Scientist: A loop phenylalanine, with charged residues on either side, marks this site on a bacterial hypoxanthine phosphoribosyltransferase.

The target is: MTGFDFATEVISAEDLASRVAELGAAISEDYRGRDPVFVVVLKGSFPFAADLVRHVDFPAEVDFMLLNRFGEGGRVGIAMDLSVPVFDRDVIIVEDVIDTGLTLKVLLRMMRDRGAASVATVALFDKIRRRIADVAIDYRGFEVGDEYLVGYGLDWKGLYRNLPSVWAFLDHDAFVHDPGILADALWG

The starting nanobody is: QVQLQESGGGLEQAGDSLRLSCAASGLTIRLYVMGWFRQAPGKEREFVAYISAGDGSTYYTNSVKGRFTISRDNAKNTVYLQMNSLKPEDTAVYYCAREYVSRRLESESNYAYWGQGTQVTVSS

Structure prediction before any mutation:
């Protein structure tokens, strides 16, 4: 048992590595002989994307996008845009978590408007019960519940992205009052 | 290596109950959607039930709703199918499987790591 009264480890580093390898293998099978561009949506996706693309067994381009989100309702700005054109390219969007799907809907529309030949999505975590937008996830890592998750790129107030595993909050108010509570317990 | 092993099949009479088990090794079943399928003689494999990873929600094909219950024991890393009020048309080889990478969970093409199957025979 790995945990504290306020948080528990829910996905081990080993289970993450095993699943990411499976996702990479599935993408490799489906895209062999094509020339996809992985569009990584920062910041939370960075560890997932780094591990995922190294399981792709052919040359592929990797590029990055950083978004600003403004309130609820899926308004999205671009803080850092792609450096690679996507016209007539097979695009694979890499996301850490899809919950409402509103941001993903905007991204799918954007890639199509830029003339991508195809657009697919790989997401490490699917919060399907929170889904509002009618979007599909073509490669799904794990279906997860409503708990707040940190680790493996996922953060709280900028903390915990560098945890090697995924932890769920058991006492959300504890993290609101002391954002570093888990860091103190693990590294303190 | 991922392995799934079904057990608990047998010969039953209509109206009887039977519980199937699917023991997993090499994977943590808590993290995945797990499903049961069945294949009657001369027919294609068909969906029976699945259990979600997140909140543990269950789904059933119409012909078994109210009679079958899918469940899992995370401590034993085992999935179960409780089959009550058995009918002759439930006669089939029953397979468990783990979800693949897509969300179409009623289609066998969206599952991987199939077990060898366990025979259930229901006489009238």
């Amino acid at each position: 048992m790995t945990g504290f009264d306020f948080a528990t480890e829910v996905i081990s580093a080993e289970d993450l590595a095993s699943r990411v390898a499976e996702l990479g293998a599935a993408i490799s099978e489906d895209y062999r002989g094509r020339d996809p561009v992985f569009v990584v949506v920062l910041k939370g996706s960075f560890p997932f994307a780094a591990d995922l693309v190294r399981h792709v067994d052919f040359p592929a381009e990797v590029d990055f996008m950083l978004l600003n989100r403004f309130g609820e309702g899926g308004r999205v700005g671009i803080a850092m845009d792609l450096s690679v054109p996507v016209f007539d390219r097979d695009v694979i969007i890499v996301e850490d978590v899809i919950d409402t799907g509103l941001t993903l809907k905007v991204l799918l529309r954007m890639m199509r408007d830029r003339g991508a030949a195809s657009v697919a999505t790989v997401a490490l975590f699917d919060k399907i019960r929170r889904r509002i937008a009618d979007v599909a996830i073509d490669y799904r890592g794990f279906e997860v519940g409503d708990e707040y998750l940190v680790g493996y790129g996922l953060d709280w107030k900028g903390l915990y992205r560098n945890l090697p595993s995924v932890w769920a909050f058991l006492d959300h108010d504890a993290f609101v009052h002391d954002p570093g509570i888990l860091a103190d317990a693990l590294w303190g | 290596q991922v392995q799934l092993q079904e057990s608990g099949g047998g010969l039953e009479q209509a109206g009887d109950s039977l519980r199937l088990s699917c023991a997993a090794s090499g994977l943590t079943i808590r993290l995945y959607v797990m499903g049961w399928f069945r294949q009657a003689p001369g027919k294609e494999r068909e969906f029976v039930a699945y259990i979600s990873a997140g909140d543990g929600s269950t789904y059933y094909t119409n012909s078994v709703k109210g009679r079958f219950t899918i469940s899992r024991d995370n401590a034993k890393n085992t999935v179960y199918l409780q089959m009550n009020s058995l009918k002759p048309e439930d006669t089939a080889v029953y397979y468990c499987a783990r979800e693949y990478v897509s969300r179409r969970l009623e289609s066998e093409s969206n599952y991987a790591y199939w077990g060898q199957g366990t025979q259930v025979t229901v006489s009238s």

Colleague: All structures and binding outcomes here are computed, not measured. Numbering runs sequentially along each chain, without an antibody scheme. Each candidate is compared with the parent sequence, the best nanobody so far.

Scientist: Nanobody Tyr32, in CDR1, rests against target Arg19 and Phe142. Would Y32E loosen the predicted grip?

Colleague: Yes, greatly, and no reliable pose emerges. Glutamate probably cannot replace a ring that lies against both side chains.

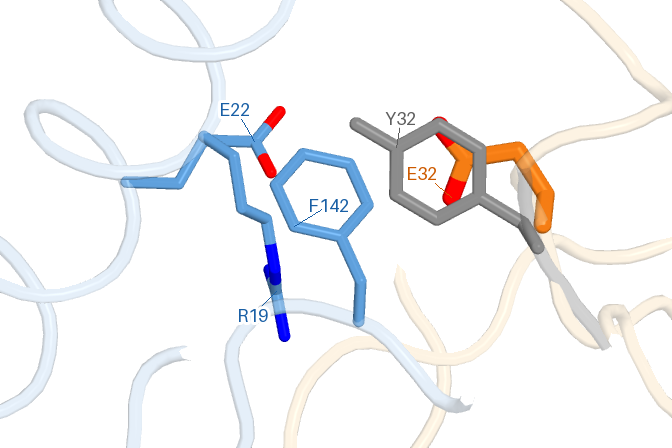
Y32E beside target Arg19, Glu22 and Phe142, with the old side chain gray, the new one orange and target residues blue. In every panel, a dashed line is a polar contact in that particular model; the text follows the consensus of the predictions, so the two can differ.

Scientist: Neighboring Leu31 nestles against target Ile11, Asp15 and Phe142. Is L31A a help, a hindrance or neither?

Colleague: A major predicted hindrance, leaving the placement uncertain. Alanine is probably too short to fill this largely hydrophobic patch.

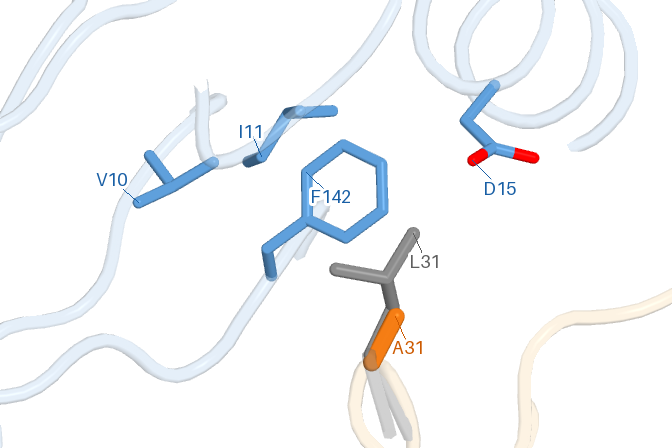
L31A with target Val10, Ile11, Asp15 and Phe142.

Scientist: Ser52, in CDR2, grazes target Glu143. Does S52Y reduce predicted binding?

Colleague: Yes, sharply. Tyrosine lies against Glu143, while nanobody Arg103 leaves target Arg140. The ring may be too bulky here.

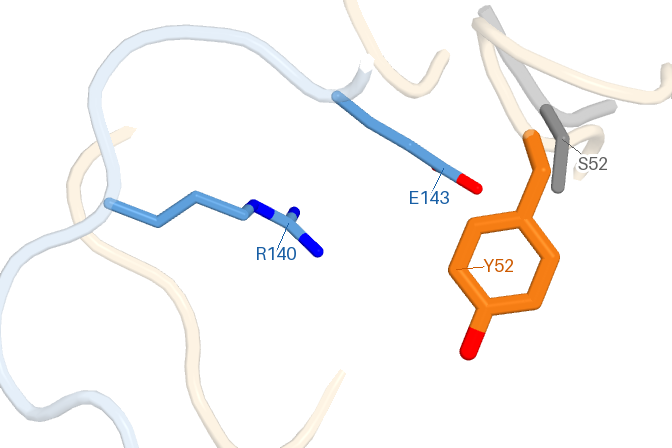
S52Y with target Arg140 and Glu143.

Scientist: Arg30, in CDR1, hydrogen-bonds to the backbone of target Val10. How does R30G fare?

Colleague: Worse, in the prediction. Glycine makes no lasting contact, and the missing hydrogen bond is the likely cost.

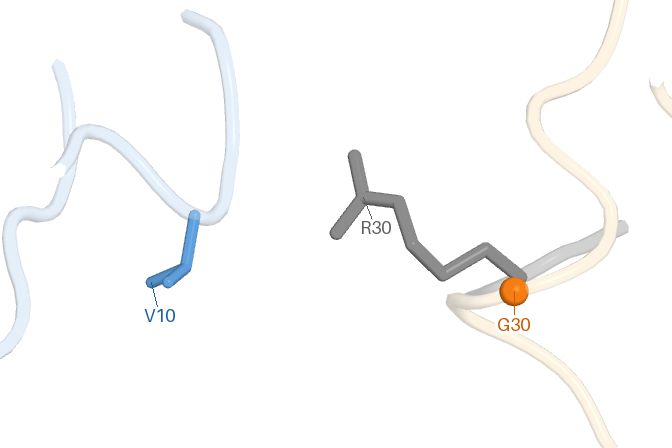
R30G with target Val10.

Scientist: Arg103, in CDR3, touches target Ile128 and Arg140 and forms a salt bridge with Glu143. Is binding lost with R103K?

Colleague: No, it's predicted to be about the same. Lysine trades those contacts for one with target Ile137, suggesting they are dispensable.

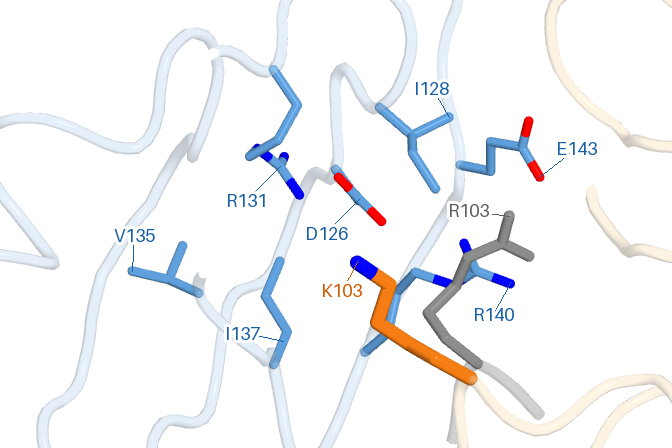
R103K with target Ile128, Ile137, Arg140 and Glu143.

Scientist: Back to Leu31 on its patch, along with Ala53, which brushes target Glu143. Would L31T with A53P loosen the grip?

Colleague: Yes, the modelled grip is far looser. Threonine keeps Phe142 but loses Ile11 and Asp15, and both new residues touch Glu143. The pose shifts, breaking CDR2's bonds to target Arg129. Either mutation could be responsible.

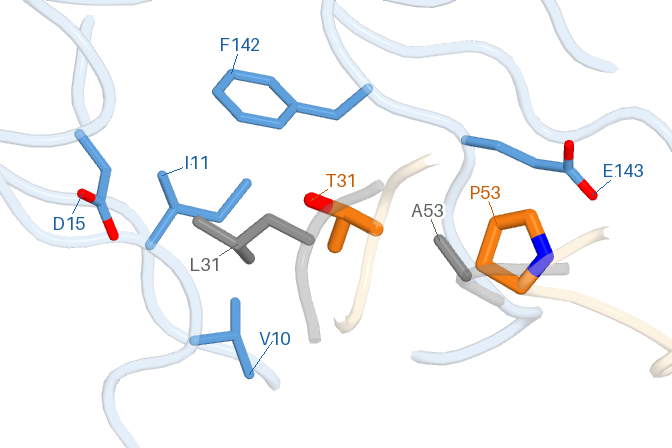
L31T and A53P with target Ile11, Asp15, Phe142 and Glu143.

Scientist: What's your verdict on L31H, at that same leucine?

Colleague: Neither help nor hindrance, as predicted. Histidine still covers target Ile11 and Phe142 and hydrogen-bonds to the Val10 and Glu143 backbones, though the bonds to Arg129 and nanobody Arg30's bond disappear. Sufficient size seems to matter more here than pure hydrophobicity.

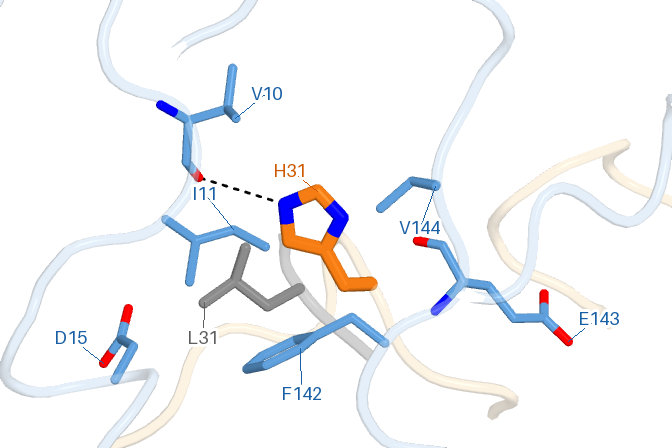
L31H with target Val10, Ile11, Phe142 and Glu143.

Scientist: Val101, in CDR3, sits against target Leu23, Ala26 and Tyr139 and pairs backbones with Arg140. Does V101E reduce binding?

Colleague: Yes, the prediction is weaker. Those contacts vanish, and glutamate ends up near target Asp30. A charge probably suits neither the hydrophobic surface nor that acidic neighbor.

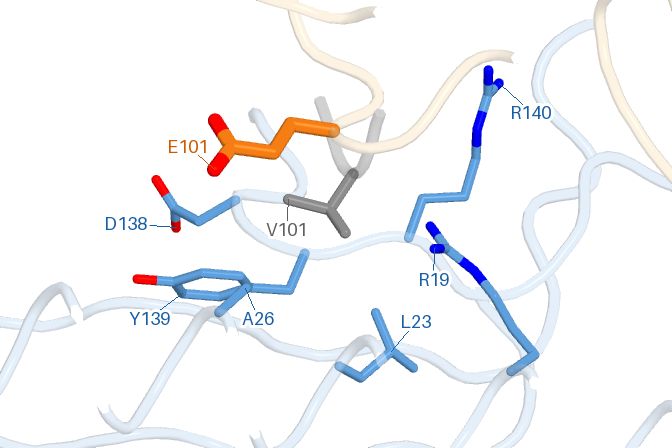
V101E with target Leu23, Ala26, Tyr139 and Arg140.

Scientist: Nearby Glu99 forms a salt bridge with target Arg140. How does E99P compare with the parent sequence?

Colleague: It's predicted to fare far worse, with no trustworthy pose. Proline removes the charge and may also distort CDR3.

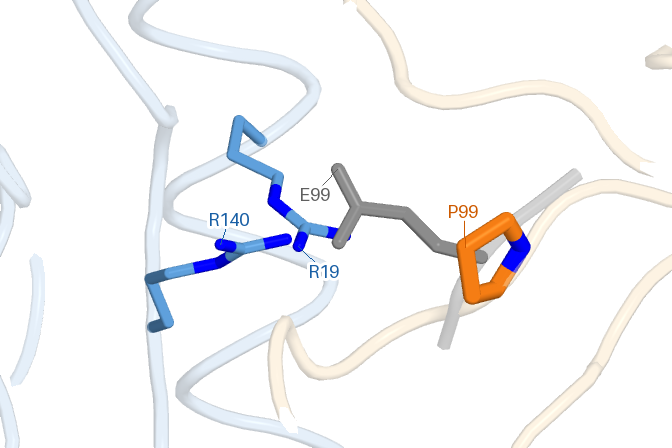
E99P with target Arg19 and Arg140.

Scientist: Also in CDR3, Ser102 skims target Asp138 and Arg140, while Ser109 has no stable contact. Is binding lost with S102G plus S109E?

Colleague: No, a gain is predicted, and this becomes the parent sequence. Neither new residue holds the target, but nanobody Arg103 leaves Arg140, touches Ile137 and forms a salt bridge with Asp138. Glycine might let the loop resettle, although the two mutations' effects can't be separated.

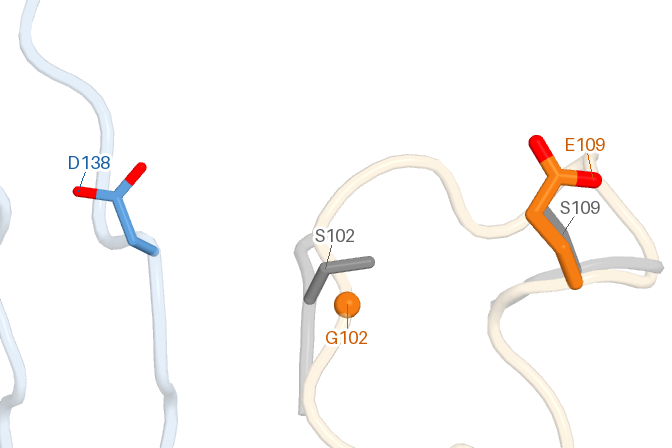
S102G and S109E with target Asp138.

Scientist: Ser52 now hydrogen-bonds to target Glu143, and CDR3's Tyr113 to target Glu22. Would S52I with Y113Q loosen the grip?

Colleague: Yes, severely in the prediction, which settles on no dependable pose. Isoleucine has no hydroxyl and glutamine has a shorter reach than tyrosine, so either could be at fault.

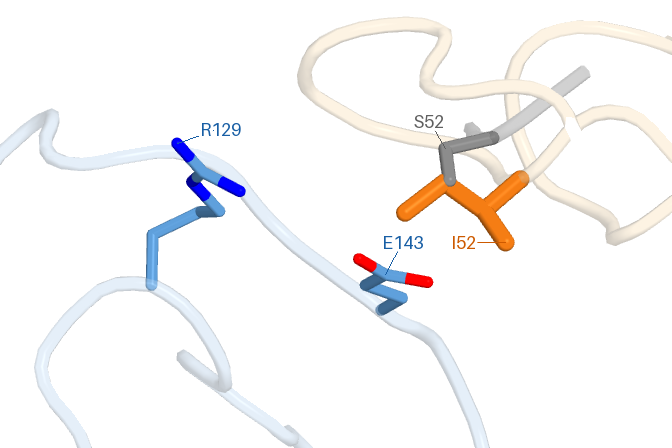
S52I with target Arg129 and Glu143.

Scientist: Return to Tyr32, against target Arg19 and Phe142. Is Y32H a help, a hindrance or neither?

Colleague: A predicted hindrance. Histidine retains Phe142 but loses Arg19, and nanobody Val101 slips off target Leu23. The smaller ring apparently does only part of tyrosine's job.

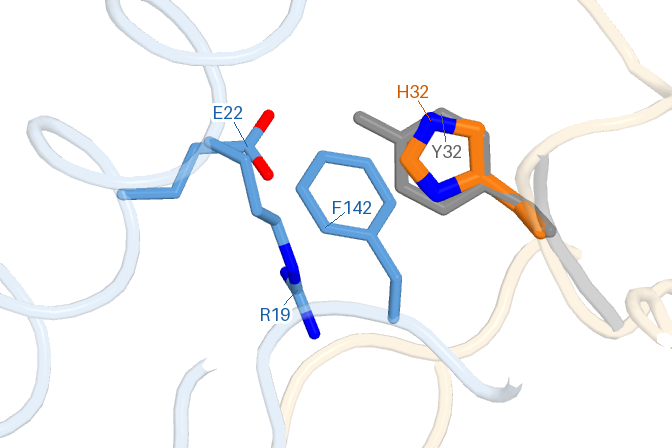
Y32H with target Arg19, Glu22 and Phe142.

Scientist: Gly54, in CDR2, lightly touches target Glu143, Val144 and Gly145. Does G54A reduce binding?

Colleague: No, it increases predicted binding and joins the parent sequence. Alanine fits against Glu143 and Val144, and the backbones of nanobody Ala53 and Ala54 both hydrogen-bond to Glu143. The methyl probably fills a small gap and steadies the turn.

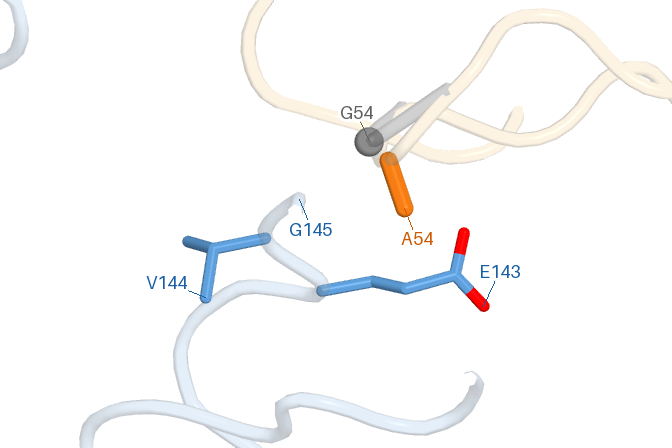
G54A with target Glu143, Val144 and Gly145.

Scientist: Asn110, in CDR3, has no persistent target contact. How does N110G fare?

Colleague: Better, by prediction, so it's carried forward. Glycine makes no contact either, but nanobody Tyr59 gains a hydrogen bond to target Arg129, and Arg103 gains one to the target's Asp138 backbone. The effect looks indirect, and the contacts don't reveal how it arises.

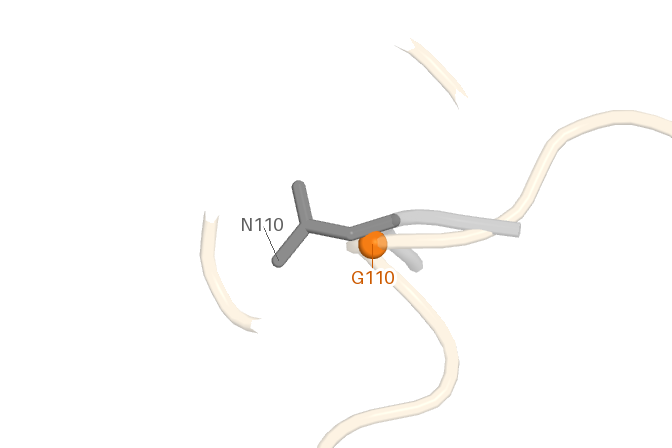
N110G, with no target residue near enough to draw.

Scientist: In CDR1, Thr28 hydrogen-bonds to target Asp15, and Arg30 to the target's Val10 backbone. Is binding lost with T28G and R30K?

Colleague: Yes, predicted binding declines. Neither replacement keeps a contact, and nanobody Leu31 loses Asp15. Those two bonds probably secure this edge, though their shares are unclear.

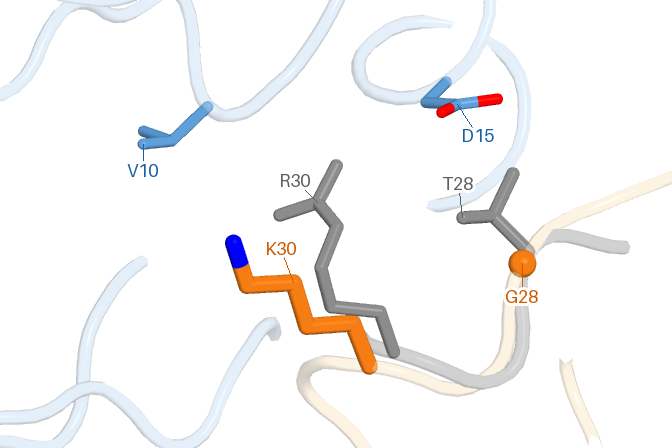
T28G and R30K with target Val10 and Asp15.

Scientist: Arg98, at the base of CDR3, forms a salt bridge with target Glu22 while lying near target Arg19. Would R98G loosen the grip?

Colleague: Yes, drastically in the model, with no convincing pose. The salt bridge likely outweighs any repulsion from Arg19, and glycine may also slacken the loop.

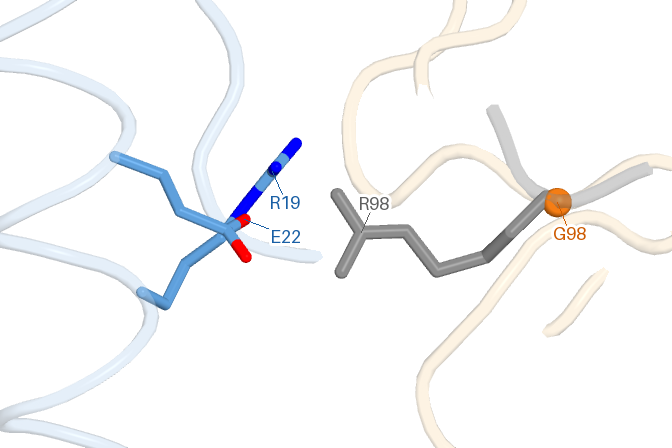
R98G with target Arg19 and Glu22.

Scientist: Ala53 now bonds through its backbone to target Glu143. What's your verdict on A53E?

Colleague: A large predicted hindrance. That bond survives, but the nanobody's Thr28, Ala54 and Tyr59 lose target Asp15, Val144 and Arg129, respectively. A longer, acidic side chain may fit poorly beside Glu143.

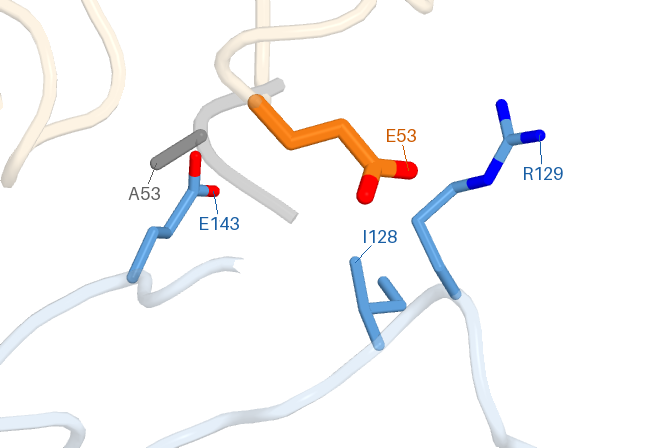
A53E with target Ile128, Arg129 and Glu143.

Scientist: Tyr32 lies on target Arg19 and Phe142, while CDR3's Tyr100 touches target Ala26 and bonds through its backbone to Arg19. Does Y32R with Y100F reduce binding?

Colleague: Yes, the predicted drop is steep. Phenylalanine preserves Tyr100's contacts. Arginine gains a salt bridge with target Glu22 but abandons Phe142 and presses against the like-charged Arg19. That makes Y32R the likelier cause, though the pairing leaves it unproven.

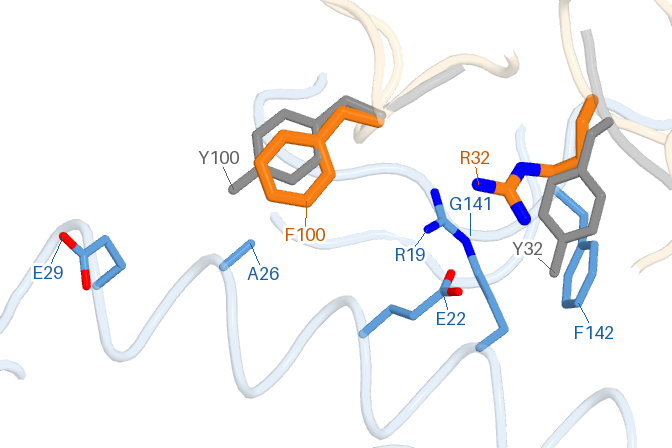
Y32R and Y100F with target Arg19, Glu22, Ala26 and Phe142.

Scientist: Which candidate is best overall?

Colleague: The one carrying G54A, S102G, S109E and N110G. It has a confidently modelled interface and is predicted to bind far better than the starting nanobody.

Its sequence is: QVQLQESGGGLEQAGDSLRLSCAASGLTIRLYVMGWFRQAPGKEREFVAYISAADGSTYYTNSVKGRFTISRDNAKNTVYLQMNSLKPEDTAVYYCAREYVGRRLESEEGYAYWGQGTQVTVSS

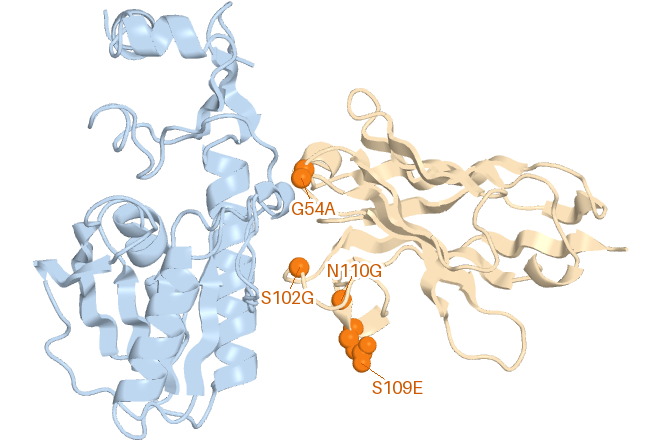
The final complex, with the target pale blue, the nanobody pale orange and side chains that differ from the start as orange spheres.

Scientist: So what does this target want from a binder?

Colleague: The predictions favor covering target Phe142 with tyrosine at nanobody position 32 and a side chain as substantial as leucine or histidine at 31. They favor hydrophobic Val101 against target Tyr139, plus two salt bridges, from nanobody Arg98 to target Glu22 and from nanobody Glu99 to target Arg140. The nanobody's Thr28 and Arg30 supply hydrogen bonds at the edge.

Around target Glu143, they favor small residues: serine at 52 and alanines at 53 and 54. Position 103 accepted lysine in the starting design, and CDR3 can benefit from mutations without direct contacts, such as glycine at 110. They argue against charge at 32 or 101, bulk at 52, glutamate at 53, shrinking 31, and giving up either salt bridge.